# Design review: a minibinder against a bacteriocin transport accessory protein

Target, a bacteriocin transport accessory protein from Lactobacillales: MTENIQPVSQEEFEDLIKEFKEVSPNVANSMLDEEEPKLLFIGRSTCQYSRKYLPKLIAALGEDVENTYFLNSENTATDDALADFRFEVGAKTVPSLVYVGGDGRFTNLAADSSNSVEDIKASIER

Starting minibinder, 72 residues: SKRELIAEIEYYAKQGDAMAQIDATYDFFGNNYSGEEGKRLSIQLIRLEDAWDDAPDDSPAALFKMFKAMLR

A model of the two together, with the target as the first chain:
């Protein structure tokens, strides 16, 4: 049962995230103006809540992982473009899951590290 | 007011509810500041909570101390 998925270690997070399409803050910002919404996960390996969320996100996405984007939040303290982007899309905490692009430029899916795989699937399908 | 916010987030800290502290502070900035000042304060909050999550003491009480210091 996918309901018993455990948090990953920092090293495991860093390995698993390689399956996502990682983007810089500048690329993420440009995606806001594209017609086709893309799913963006915002998090960092040093965040225990992101480590709790990631394996459940992967289970929810299945094969769609390879078409999902990742923005690493690690350098938010010193990277103004990253901080600005998080403010723009309402990613005040991590983990965050956001559709970027399309009408309205973004839709924040209100990710919560305690969400089940089923909750995450429902948020993605809207 | 800042005084009322500090009392509210102290209550949430005593309940162990870090997310309630974060949400209340973010809403306070949105409701009481606008434009560039509101944005600047909200980014300061984003950065503070990242620092809290990375700290050795990442308890709700520790978050309250950090938010109280920020709000002075």
């Amino acid at each position: 049962m996918t309901e018993n998925i455990q948090p990953v270690s920092q090293e495991e997070f860093e390995d698993l995230i390689k399956e996502f399409k990682e983007v810089s803050p500048n690329v993420a910002n440009s995606m806001l103006d594209e017609e086709e919404p893309k799913l963006l996960f915002i998090g960092r390996s040093t965040c225990q809540y992101s480590r709790k969320y990631l394996p459940k996100l992967i289970a929810a996405l299945g094969e769609d992982v390879e078409n999902t984007y990742f923005l690493n939040s690690e350098n938010t303290a010193t990277d103004d473009a990253l901080a600005d982007f998080r403010f723009e899309v309402g990613a005040k905490t991590v983990p965050s899951l956001v559709y970027v692009g399309g009408d309205g430029r973004f839709t924040n899916l209100a990710a919560d590290s305690s969400n089940s795989v089923e909750d995450i699937k429902a948020s993605i399908e809207r | 007011s800042k005084r009322e916010l500090i009392a509210e987030i102290e209550y949430y800290a005593k309940q162990g509810d870090a997310m309630a502290q974060i949400d209340a502070t973010y809403d306070f900035f949105g409701n009481n500041y606008s434009g560039e000042e509101g944005k600047r304060l909200s980014i300061q909050l984003i950065r503070l909570e990242d620092a809290w999550d990375d700290a050795p003491d990442d308890s709700p009480a520790a978050l309250f101390k950090m938010f109280k210091a920020m709000l002075r």

The site on the target combined a charged patch (Arg44, Asp80, Asp84 and Arg86) with a nonpolar surface around Ala83 and Phe87. The loop from Gly90 to Val94 and the helical residues Gln48 and Tyr49 bordered it. The binder engaged this site mainly through helix 3, with support from helix 2 and from Asp58 in a loop.

All structures and binding outcomes here were predicted from modelled interfaces, not measured. Each design was made from the incumbent, the best sequence so far, and ranked against it.

## Helix 3 and the charged patch

Predicted binding after D50P was far weaker. Binder Asp50, in helix 3, had formed salt bridges with target Arg44 and Arg86, and the proline variant could not be placed reliably on the target. Proline removes the charge and also disrupts a helix, so either effect could have contributed.

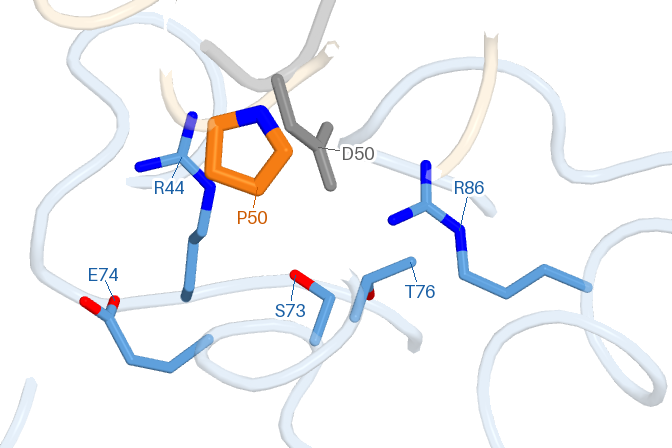
D50P, with the old side chain in gray, the new one in orange, and target residues including Arg44, Thr76 and Arg86 in blue. Each close-up shows one of several predicted models, with close polar atoms joined by dashes; the text goes by what most predictions agree on, which may be fewer bonds.

Set against the incumbent, D50N + D58E was predicted to bind far more weakly. It neutralized binder Asp50 and lengthened binder Asp58, which had hydrogen-bonded to target Gln48. No dependable complex emerged, and this design alone could not apportion the loss between the edits.

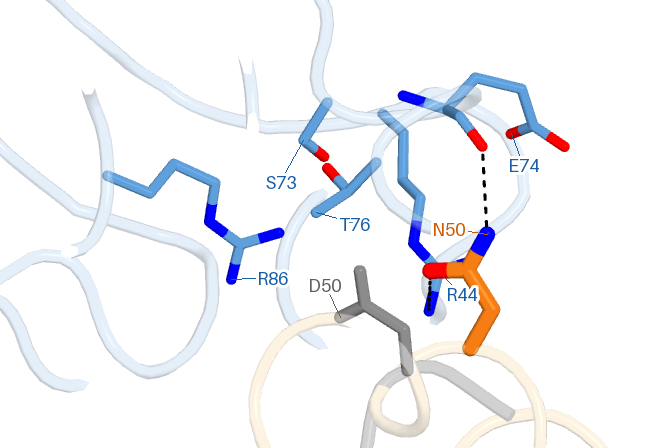
The D50N edit beside target Arg44, Thr76 and Arg86.

For R47F, computed binding fell far below that of the incumbent. Binder Arg47, in helix 3, had paired with target Asp80, hydrogen-bonded to the Thr76 backbone and rested against Thr76 and Ala77. The variant's binding mode was uncertain, plausibly because a phenyl ring offers this polar region neither charge nor hydrogen-bond donors.

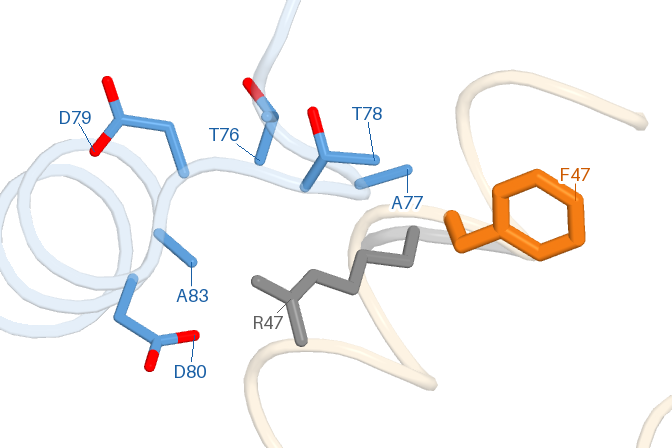
R47F beside target Thr76, Ala77, Asp80 and Ala83.

## Along helices 3 and 4

Modelled binding after D53N was about the same. In helix 3, binder Asn53 gave up the aspartate's salt bridge to target Arg44 but stayed against target Tyr49. A negative charge therefore seemed dispensable here, and the starting sequence remained the incumbent.

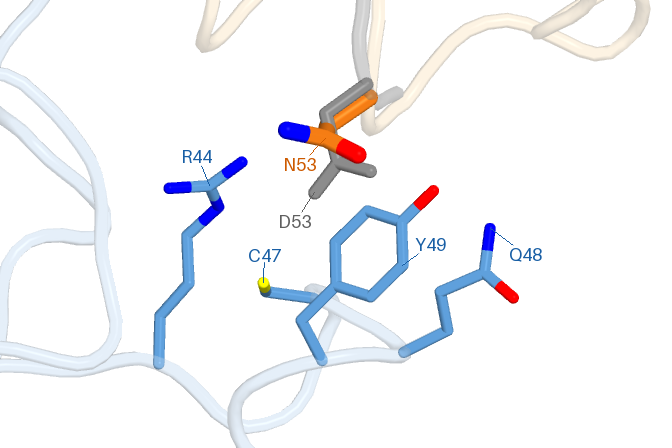
D53N beside target Arg44, Cys47, Gln48 and Tyr49.

The A62S variant and the incumbent were predicted to bind about equally. Binder position 62 lay in helix 4, where neither alanine nor serine made lasting contact with the target. The added hydroxyl had no evident partner across the interface, and the edit was not retained.

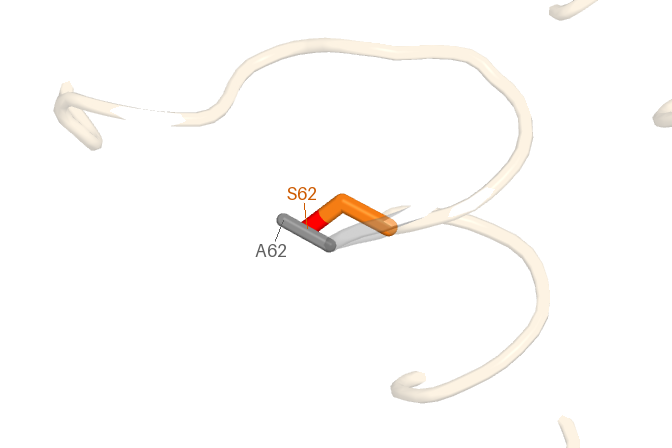
A62S, with no target residue close enough to be drawn.

For I46L + E49G, expected binding was on par with the incumbent's. Binder Ile46 had touched target Arg86, Phe87 and Lys92, whereas leucine kept only Arg86. A turn along helix 3, glycine removed the contact between binder Glu49 and target Thr93. Those contacts may have mattered little, or the edits may have offset each other. Neither was carried forward.

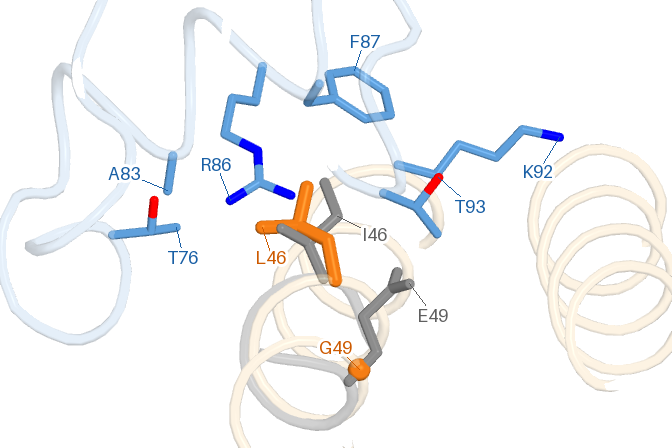
I46L + E49G beside target Arg86, Phe87, Lys92 and Thr93.

## The target's arginines and the Tyr49 edge

Predicted binding after D50E was weaker. Binder Glu50 still formed salt bridges with target Arg44 and Arg86 and also leaned against Arg44, but binder Asp53 lost contact with target Tyr49. With the charge conserved, the extra methylene probably disturbed the local fit.

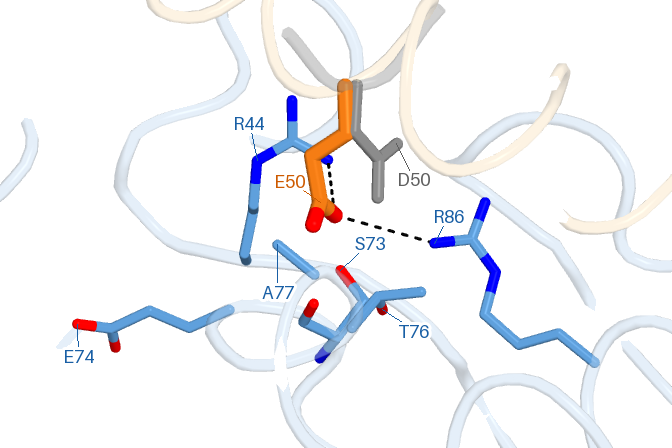
D50E beside target Arg44, Thr76 and Arg86.

Compared with the incumbent, D50Y bound far more weakly in the prediction. Tyrosine replaced the carboxylate that had joined target Arg44 and Arg86, and no trustworthy arrangement of the complex resulted. A bulky neutral ring probably suited neither the space nor the charge there.

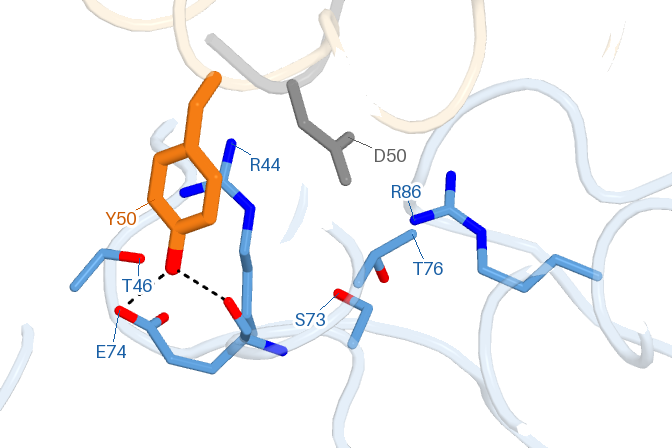
D50Y beside target Arg44, Thr46, Thr76 and Arg86.

With D50N alone, computed binding was far weaker than the incumbent's. Binder Asn50 hydrogen-bonded to target Arg44, Thr76, Arg86 and the Glu74 backbone, while binder Glu49 took over the salt bridges to the arginines. Binder Ile43 lost target Ala83 and Asp84, and binder Asp53 exchanged target Tyr49 for Cys47.

Asparagine is close to aspartate in size, so the result pointed to a need for charge at position 50 itself, which the new contacts did not make up for. It also suggested that D50N was enough to explain the earlier loss with D50N + D58E.

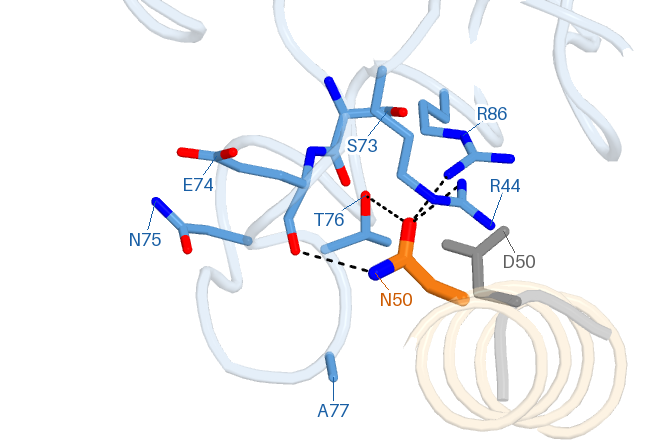
D50N beside target Arg44, Glu74, Thr76 and Arg86.

Modelled binding after D53Q was stronger, and this design became the incumbent. Binder Gln53 gave up the salt bridge to target Arg44, stayed against Tyr49 and hydrogen-bonded to the Val94 backbone. Binder Asp58 gained a hydrogen bond to target Tyr49, while binder Ile22 and Ile46 lost target Thr93 and Lys92, respectively. Since the shorter asparagine had made little difference, glutamine's reach was the likely advantage.

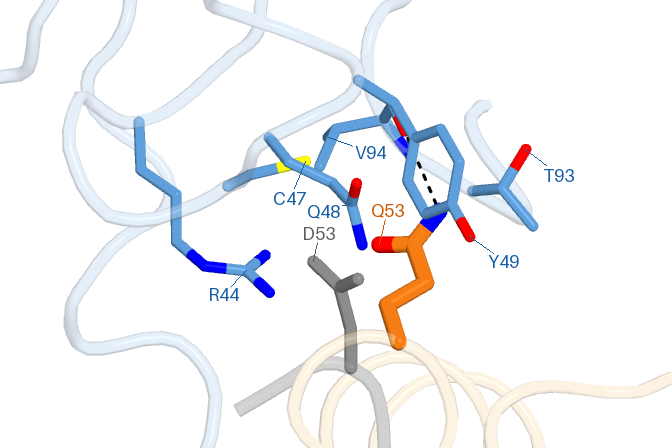
D53Q beside target Arg44, Tyr49, Thr93 and Val94.

## The middle and end of helix 3

Against the new incumbent, I46Q was predicted to bind far more weakly. Binder Ile46 had lain against target Arg86 and Phe87, and the glutamine variant had no well-defined placement. Leucine had been tolerated alongside E49G, which suggested that this position needed a nonpolar side chain and that burying an amide was costly.

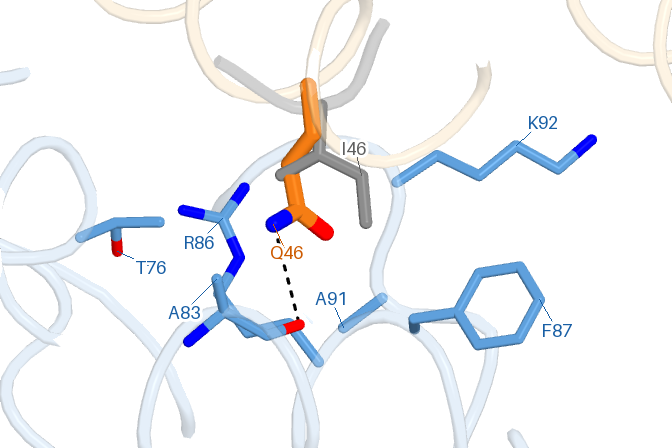
I46Q beside target Ala83, Arg86, Phe87 and Lys92.

For D50Y + D54N, expected binding was far below the incumbent's. The edits removed the charges that linked binder Asp50 to target Arg44 and Arg86, and binder Asp54 to target Arg44. The complex could not be modelled with confidence. D50Y had already caused a large loss alone, so little could be inferred about D54N.

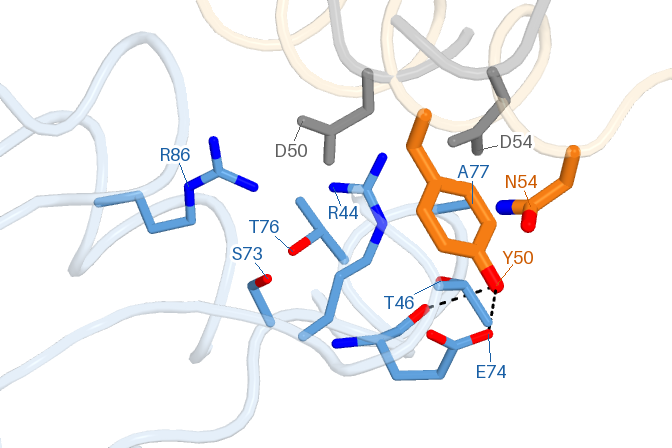
D50Y + D54N beside target Arg44, Thr46, Thr76 and Arg86.

## Target Phe87 and the Lys92 loop

Predicted binding after Y26W was stronger, and the edit joined D53Q in the incumbent. In helix 2, binder Tyr26 had touched only target Lys92, whereas tryptophan also reached Phe87 and Gly90. Binder Ile22 regained target Thr93. The larger indole ring probably helped by covering more of the surface between the target's helix and loop.

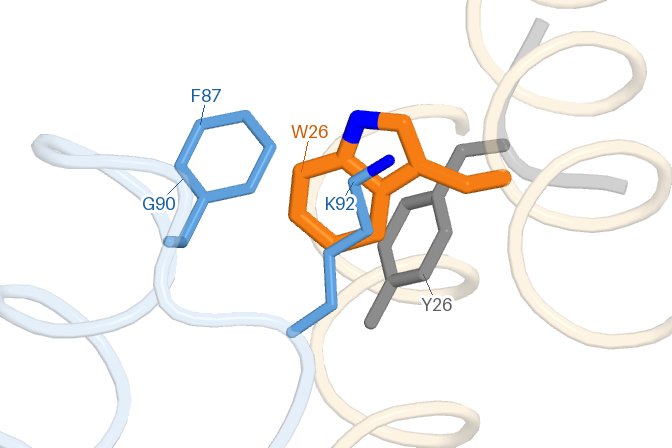
Y26W beside target Phe87, Gly90 and Lys92.

Relative to that incumbent, D23G + K39R was computed to bind more weakly. Glycine removed the salt bridge from binder Asp23, in helix 2, to target Lys92. In helix 3, binder Arg39 preserved lysine's salt bridge to target Asp84 and its contact with Phe87. Binder Glu49 gained target Thr93, but binder Ile22 lost target Lys92, and binder Trp26 lost target Phe87 and Gly90. The losses along helix 2 made D23G the likelier cause, although neither edit was tested alone.

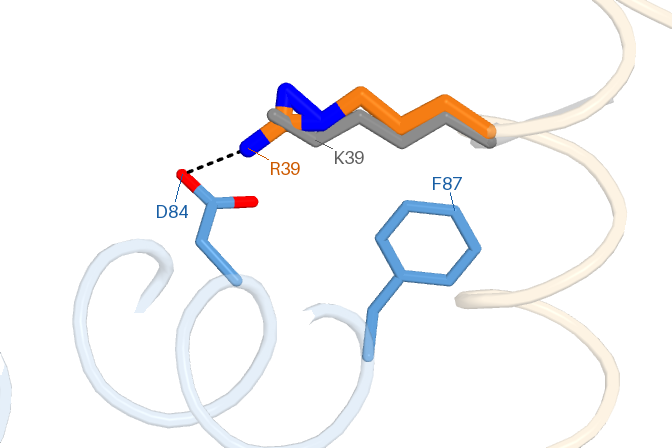
The K39R edit beside target Asp84 and Phe87.

For E49A, modelled binding was stronger than the incumbent's, and the edit was kept. Binder position 49 only grazed target Lys92 and Thr93, before and after. Binder Arg47 no longer rested against target Thr76, and binder Gln53 lost a hydrogen bond it had been making to target Arg44. These contacts did not explain the gain, though alanine's preference for helices or the removal of a little-used charge might have.

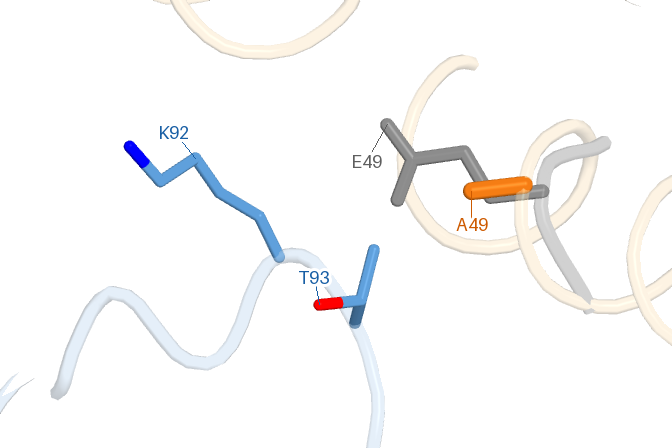
E49A beside target Lys92 and Thr93.

## The ends of helix 3 and the supporting fold

Predicted binding after K39E + Q53K was weaker. Binder Glu39 still touched target Phe87, but it put a negative charge beside target Asp84 where a salt bridge had been. Binder Lys53 kept the contact with target Tyr49 and the hydrogen bond to the Val94 backbone, and added Thr93, while binder Asp50 lost its salt bridge to target Arg44. Repulsion at position 39 was a plausible cause, as was a new positive charge near that arginine, and the design could not distinguish them.

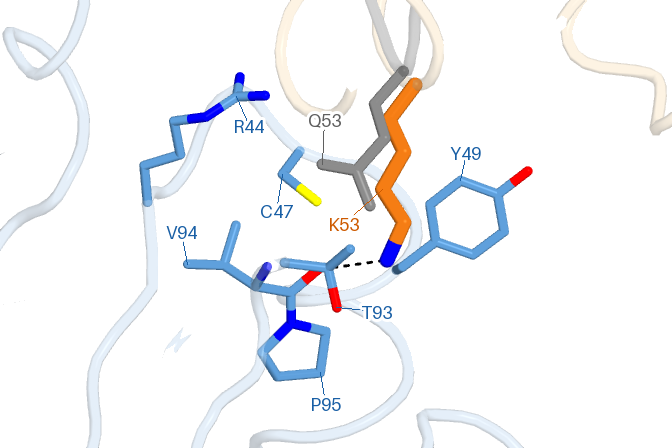
The Q53K edit beside target Arg44, Tyr49, Thr93 and Val94.

Set against the incumbent, G35P + F67L was predicted to bind more tightly, and both edits were kept. Neither binder position 35, in helix 3, nor position 67, in helix 4, made persistent contact with the target before or after, so the contacts offered no explanation. Proline may have stiffened the start of its helix, or leucine may have altered packing within the binder, but neither could be credited separately.

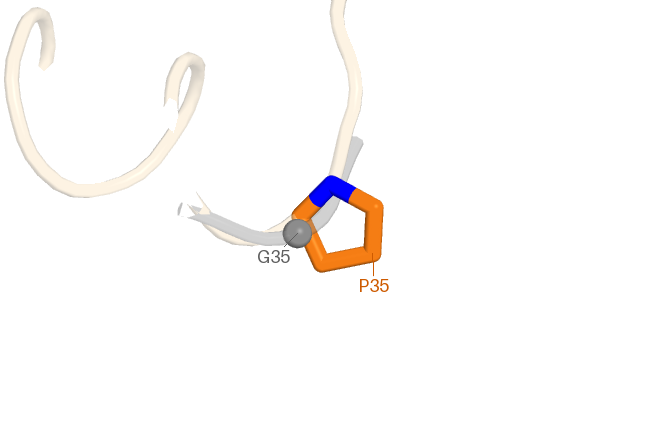
The G35P edit, with no target residue close enough to be drawn.

## The whole interface

The best design carried Y26W + G35P + E49A + D53Q + F67L. It ranked far above the start in predicted binding, and its interface was modelled with confidence.

Final sequence: SKRELIAEIEYYAKQGDAMAQIDATWDFFGNNYSPEEGKRLSIQLIRLADAWQDAPDDSPAALFKMLKAMLR

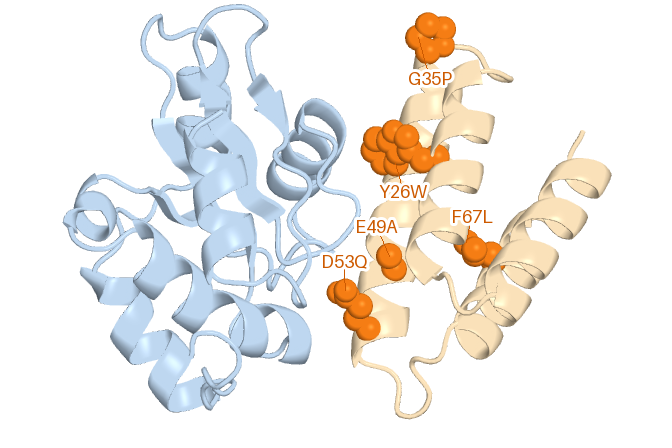
The final complex, with the target in pale blue, the binder in pale orange and the side chains that differ from the start as orange spheres.

The predictions most clearly favored a short, negatively charged side chain at binder position 50. Glutamate was worse than aspartate, and asparagine, tyrosine and proline were far worse. In the final model, binder Asp50 paired with target Arg86 and binder Asp54 with target Arg44. Binder Arg47, Lys39 and Asp23 complemented target Asp80, Asp84 and Lys92, respectively, although the evidence for positions 23, 39 and 54 came only from contacts and combined edits.

Around target Phe87, the predictions favored nonpolar coverage, with an aliphatic residue at binder position 46 and tryptophan at 26, alongside the unvaried Ser42 and Ile43. At the target's Tyr49 edge, they favored glutamine at binder position 53, long enough to reach the target's Val94 backbone, with binder Asp58 hydrogen-bonding nearby. Outside the main contacts, they preferred binder Ala49 and the combination of Pro35 and Leu67.

The changes they argued against were replacing binder Asp50, putting a polar amide at 46 and exchanging Arg47 for a nonpolar ring. With less certainty, they also disfavored glycine at binder position 23 and an acid facing target Asp84.